Nanobody mutations against a lamprey cystatin-B-like protein

Target, cystatin-B-like from Petromyzontidae: MLCGGTHKVQTATADIQKIAEEMKSHAEEKTGKKFTVFEAKTFTTQVVAGTNYFIKVHVGNEEYIHLRVYEPLPHTNQKRSLHSVEHPKQLGDELKYFG

Starting nanobody, numbered sequentially along its chain: QVQLAESGGGLVQPGGSLRLSCSASGGFDGFRFIGWYRQAPGKQRELVASIYKYAGGATNYADSVKGRFTISRDNVEKRVYLEMNNLKPEDTAVYYCNAADIDGNYWGQGTQVTVSS

This is the structural model for those sequences.
């Protein structure tokens, strides 16, 4: 079982924005909101049997959410899934592990 | 189309060493995950070592190979290596290079490693 913490926070890349967009509808379902702005800003990761991504997403009006996305190991050919969302968040809120 | 090619397999005595190499037709810069898997006869394919781009290039190893195997990446030569030391008969398997970008999951054809006592 992997017990590592998260790595250094990094600026979102095009890959991370794509992961965020894949989760957008699930995040809307979990929060009960519709997002017209959905821009990944930063992220961190936790290596498990696969990878957990923790992504800070700007959703407009100076409001942010944090996504926790699970990505299984590639050999499983399983899709990424949205584990949980923290909302609302502010730009200054630390991006870290949450359950 | 991404093409991965392994080399460096062969027959080795217990306690010996081998270094496997993997090349990618466009290099490795586009991949978030690079791994070595192995499959022994009658067993499922298992991950033995990996590098993850978005964790600062962190490496991970199966418990059965920790301390004996090392995965590394050479950005100049555009290759990924698996250095295998203190080889044991149970390391006998076909070893596969695996790489994934955001949209795709790619495998090489495999290279045979045989550790014969």

All structures and binding changes here came from computational prediction, and none was measured.

1. Y54F with A58Y, both in the nanobody's CDR2, ranked better and became the working design. F54 gave up the tyrosine's hydrogen bonds to target T13 and D15, but stayed against target D15, I16 and F43 and added target Y53. Y58 reached target V47, whereas alanine had only grazed target H7. Either gain in nonpolar contact could have helped.

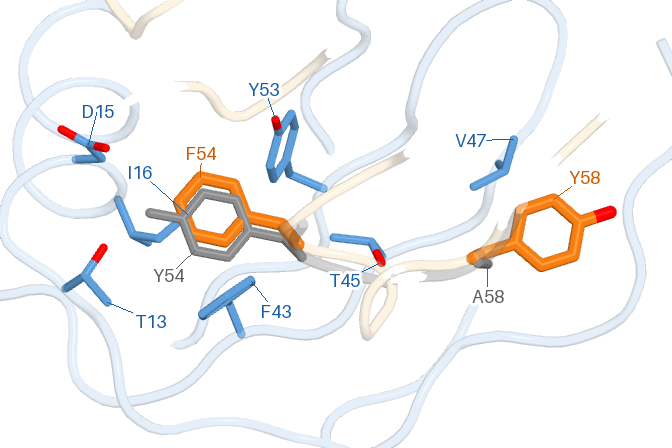
Y54F and A58Y near target T13, D15, I16, F43, V47 and Y53, with old side chains gray, new ones orange and target residues blue. In every panel, a dashed line is a polar contact in that particular model; the text follows the consensus of the predictions, so the two can differ.

2. R32H with Y52F was predicted to weaken binding. In CDR1, H32 replaced a salt bridge to target E71 with a hydrogen bond and removed a positive charge near target R80. In CDR2, F52 kept the tyrosine's contact with target V47 and added target T45, T51 and Y53. The lost salt bridge or hydroxyl may have outweighed that broader contact.

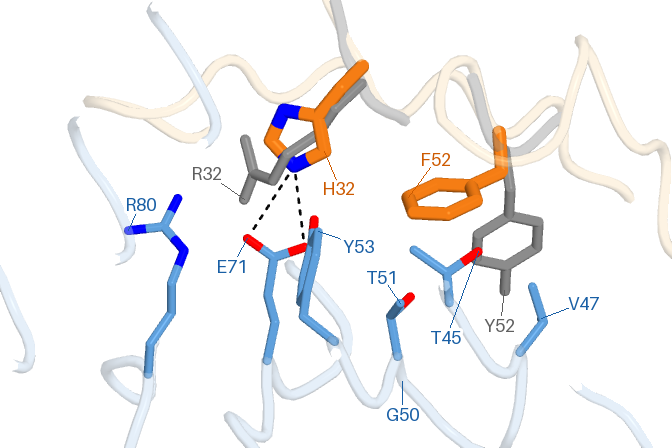
Y52F and R32H with target T45, V47, T51, Y53, E71 and R80.

3. G30V with N105W ranked worse. Neither residue at position 30 engaged the target consistently. In CDR3, N105 had hydrogen-bonded to target N77 and the backbone of target P74. Tryptophan lay against both without those bonds, a plausible cost.

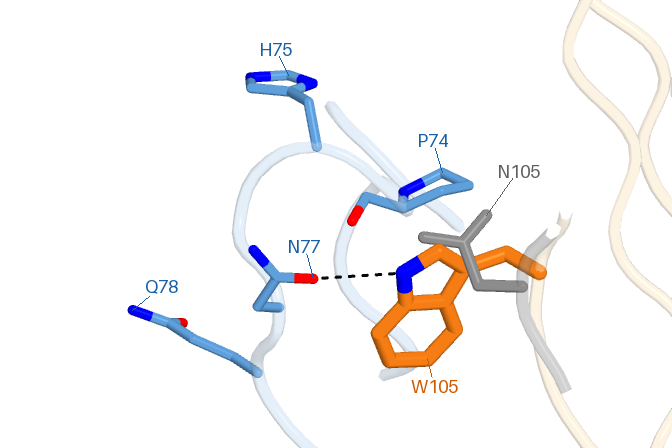
N105W beside target P74, H75 and N77.

4. F54Y, Y58A, D101S and I102V together were far inferior by the score. Y54 bonded to target T13 but lost the phenylalanine's packing against target D15, I16 and Y53, and A58 no longer reached target V47. The shorter V102 lost its side-chain contacts with target I19 and R80, while S101 only brushed the latter. Thinner packing at several sites probably contributed.

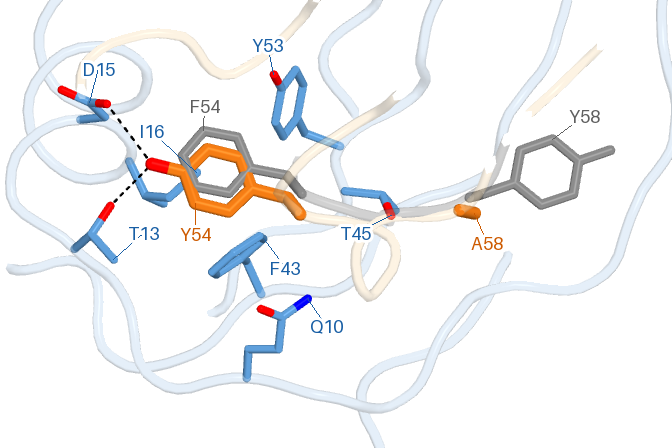
F54Y and Y58A with target T13, D15, I16, F43 and Y53.

5. F33R with D103E ranked much worse, and the complex could not be modelled reliably. F33 in CDR1 had rested against target L73 and P74, a nonpolar patch that would seem ill suited to arginine. D103 in CDR3 had formed a salt bridge with target K18 near the like-charged target E22. Glutamate kept that charge on a longer side chain.

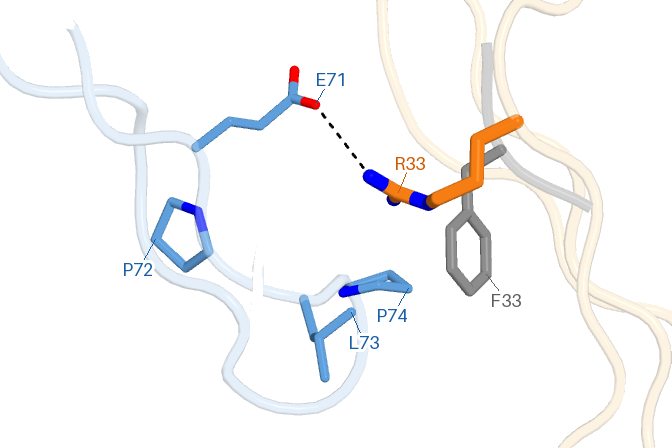
F33R near target E71, L73 and P74.

6. G30L with F33E was predicted to weaken binding greatly, again leaving the nanobody's placement uncertain. G30 had made no lasting target contact. Both charges had now fared badly at position 33, suggesting that target L73 and P74 favored a nonpolar partner, although each charge came with another mutation.

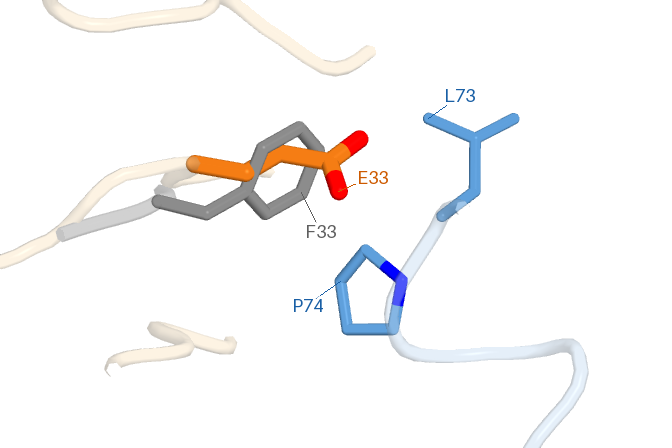
F33E beside target L73 and P74.

7. F28M, R32H, G56D and A100G proved superior by the score and were all carried forward. H32 again exchanged the salt bridge to target E71 for a hydrogen bond, ending the like-charge pairing with target R80. Position 28 stayed off the interface. D56 lost glycine's backbone bond to target H7 and skimmed target Q10, while nanobody Y58 gained contact with target H7. G100 touched target P74 less than alanine had. These contacts did not clearly explain the gain, but R32H evidently need not be harmful.

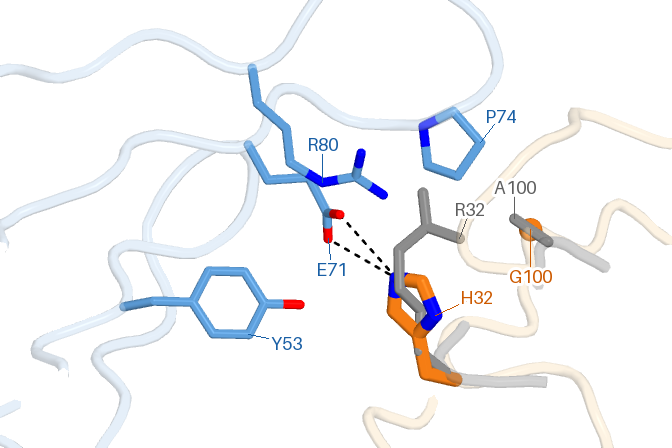
R32H and A100G with target Y53, E71, P74 and R80.

8. F54Y with N105L ranked far worse than the new working design and gave no dependable model of the complex. Y54 put a hydroxyl back among target D15, I16, F43 and Y53. Leucine had no polar side-chain group to reproduce the bonds from N105 to target P74 and N77. Since the starting nanobody had bound in the model with Y54, N105L was the likelier cause.

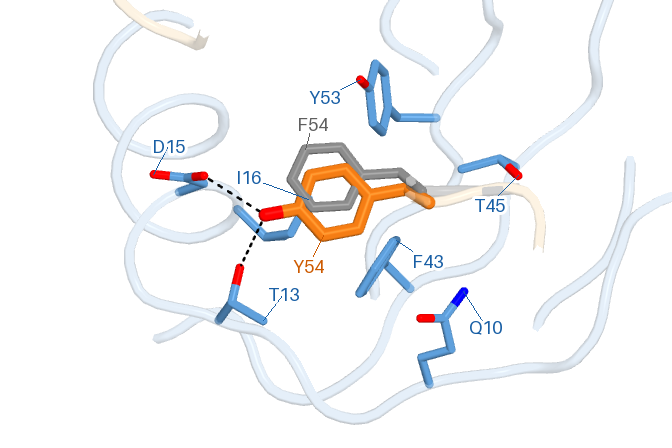
F54Y among target T13, D15, I16, F43 and Y53.

9. A55Y, Y58S, D101Q and D103Y were predicted to weaken binding sharply. Y55 extended the alanine's contact with target H7 to target Q10. S58 hydrogen-bonded to target H7 but lost the ring's packing there and against target V47, and nanobody F54 lost its backbone bond to target T45. Q101 and Y103 remained peripheral, like the aspartates they replaced, so the CDR2 changes offered the more visible explanation.

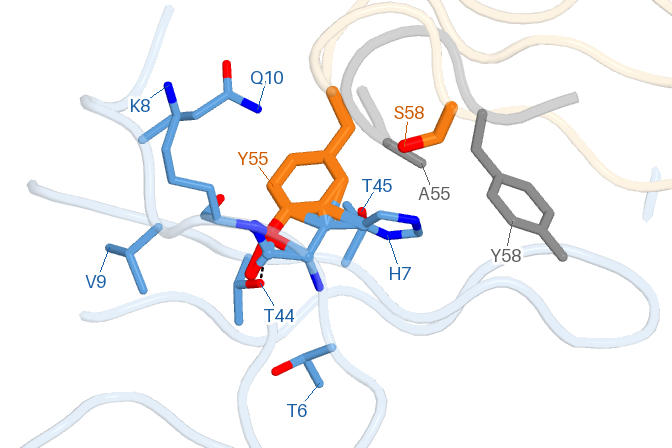
A55Y and Y58S near target H7, Q10 and T45.

10. H32Y with F54Y ranked much worse. Y32 retained the hydrogen bond to target E71 and also reached target P74. Y54 bonded to target T13 and D15, but of the phenylalanine's packing partners it kept only target F43. The new bonds may not have repaid that loss, or position 32 may have suited the larger ring poorly.

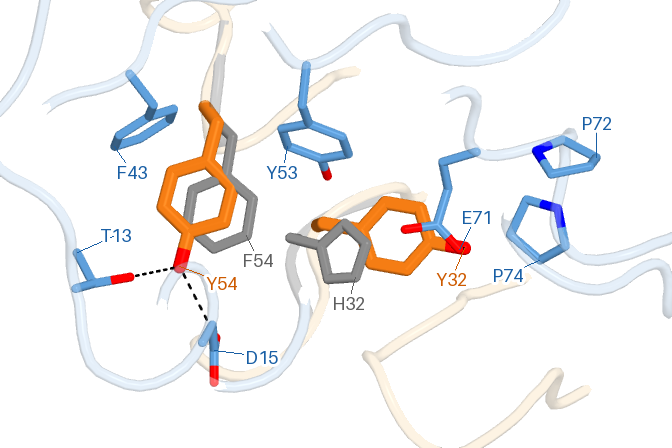
F54Y and H32Y with target T13, D15, F43, Y53, E71 and P74.

11. The combination of F54A, Y58Q, D103W and N105S was greatly inferior by the score, with no trustworthy binding geometry. It removed the rings that had covered target I16, F43 and Y53 from position 54 and target H7 and V47 from position 58. It also shortened the side chain that bonded to target P74 and N77, and added bulk where D103 had grazed target K18. No single mutation could be blamed.

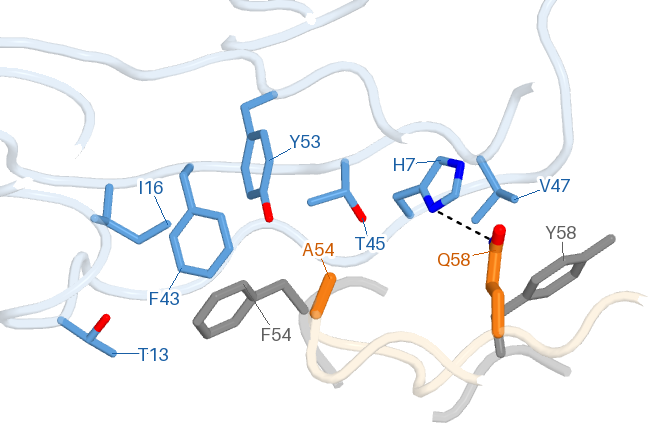
F54A and Y58Q with target H7, I16, F43, V47 and Y53.

12. H32R with F54Y ranked about level with the working design, which was retained. R32 formed salt bridges with target D15 and E71 and engaged target I19 and Y53, but again lay near the positive target R80. This time Y54 bonded to target T13 and D15 while still packing against target D15, I16 and F43. Nanobody Y37 lost its hydrogen bond to target H75. Tyrosine was thus tolerable at position 54, perhaps depending on the residue at 32.

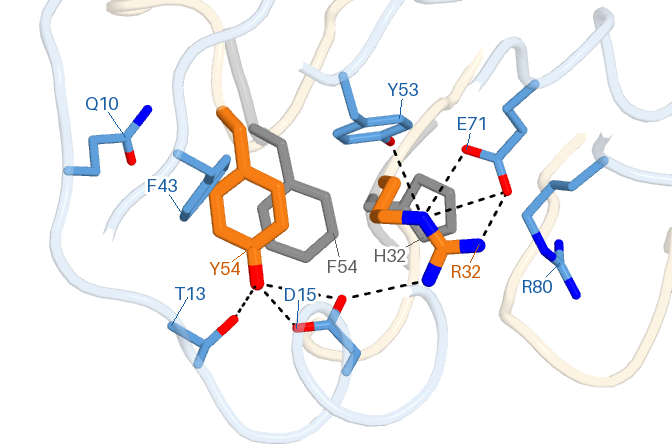
F54Y and H32R with target T13, D15, F43, Y53, E71 and R80.

13. D101S with I102L was predicted to strengthen binding and became the working design. L102 preserved the contacts with target helix residues D15, K18 and I19 and the backbone bond to target R80, though it no longer packed against that arginine. S101 lost the aspartate's glancing contact with target R80, and nanobody F54 lost contact with target F43. A better leucine fit or the removal of an unpaired charge might have helped, but the contacts showed no obvious gain.

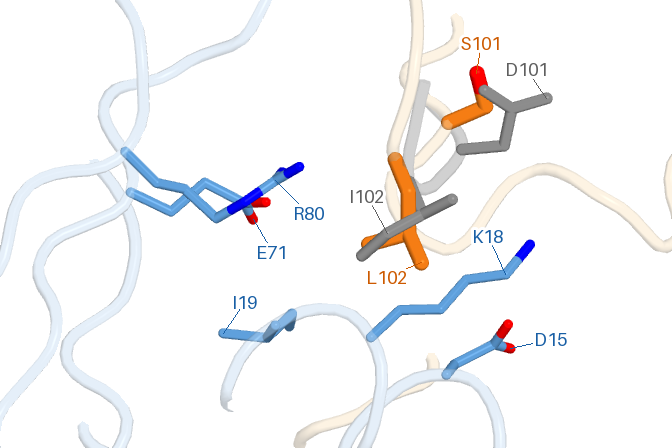
I102L and D101S with target D15, K18, I19 and R80.

14. N98V with L102W ranked worse. V98 in CDR3 sat more firmly against target P74 than asparagine had. W102 kept target D15 and K18 but lost target I19, and nanobody N105 lost its hydrogen bonds to target P74 and N77. The bulky indole or the change at 98 may have shifted the loop.

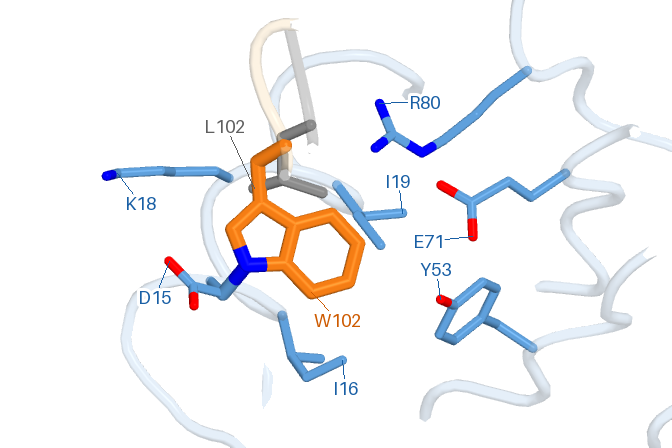
L102W near target D15, K18, I19 and R80.

15. Y52L with Y58W scored as far inferior. L52 contacted target T51 instead of target V47, while W58 touched target H7 and V47 as tyrosine had. Losing the ring at 52 may have mattered, but so modest a change in contacts did not explain the size of the drop.

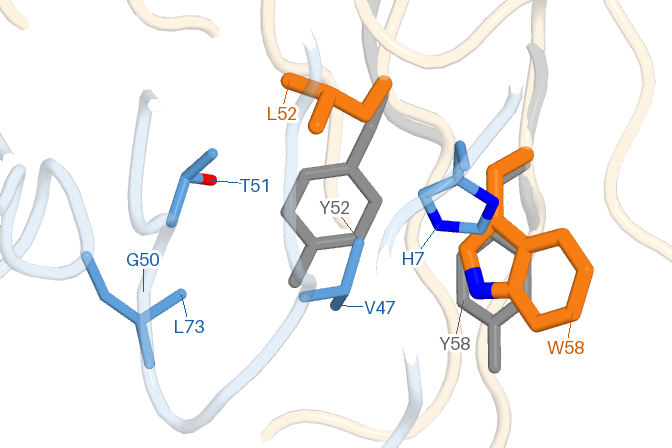
Y58W and Y52L with target H7, V47 and T51.

16. Y52F, F54M, N98L and N105Y were predicted to weaken binding. F52 kept target V47 and added target L73, M54 matched the phenylalanine's contacts, and L98 settled against target P74 and H75. Y105 lay against target P74, H75 and N77 without the asparagine's hydrogen bonds, whose loss may again have outweighed the extra packing.

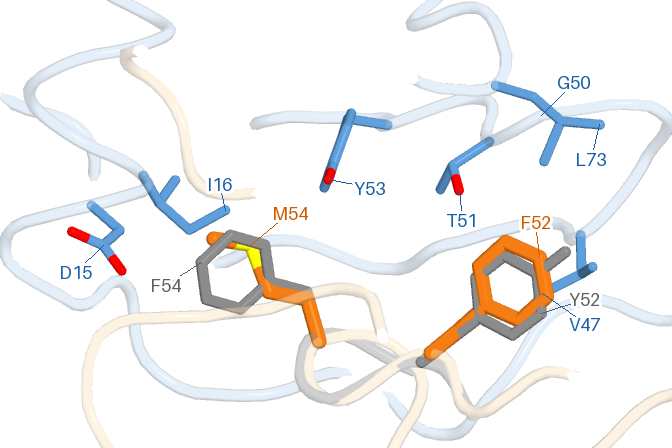
F54M and Y52F with target D15, I16, V47, Y53 and L73.

Candidate 13 was the best overall, ranking far above the start with a confidently predicted interface. It carried F28M, R32H, Y54F, G56D, A58Y, A100G, D101S and I102L.

Final nanobody: QVQLAESGGGLVQPGGSLRLSCSASGGMDGFHFIGWYRQAPGKQRELVASIYKFADGYTNYADSVKGRFTISRDNVEKRVYLEMNNLKPEDTAVYYCNAGSLDGNYWGQGTQVTVSS

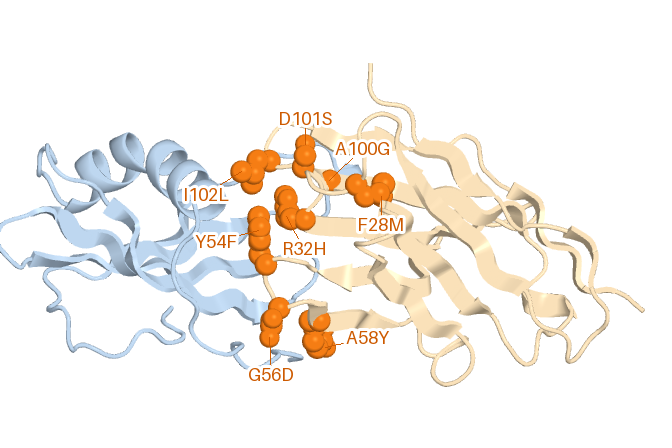
The final complex, with the target pale blue, the nanobody pale orange and side chains differing from the start as orange spheres.

Mutations always came in groups, so preferences at single positions remained inferences. In CDR2, the predictions favored phenylalanine at 54 against target D15, I16 and Y53, with a backbone bond to target Q10. They also favored tyrosines at 52 and 58 over target V47, with Y58 and A55 meeting target H7. Target E71 suited a hydrogen-bond donor at nanobody position 32, either histidine or, alongside Y54, arginine.

Along target L73 to N77, the predictions favored nonpolar F33, framework Y37 and W107 against target H75, and the hydrogen bonds of N105. The target helix at D15, K18 and I19 suited a medium aliphatic residue at 102, leucine or isoleucine, whose backbone bonded to target R80. The predictions argued against charge at 33, loss of the rings at 52 or 58, valine or tryptophan at 102, and trading N105's hydrogen bonds for bulk.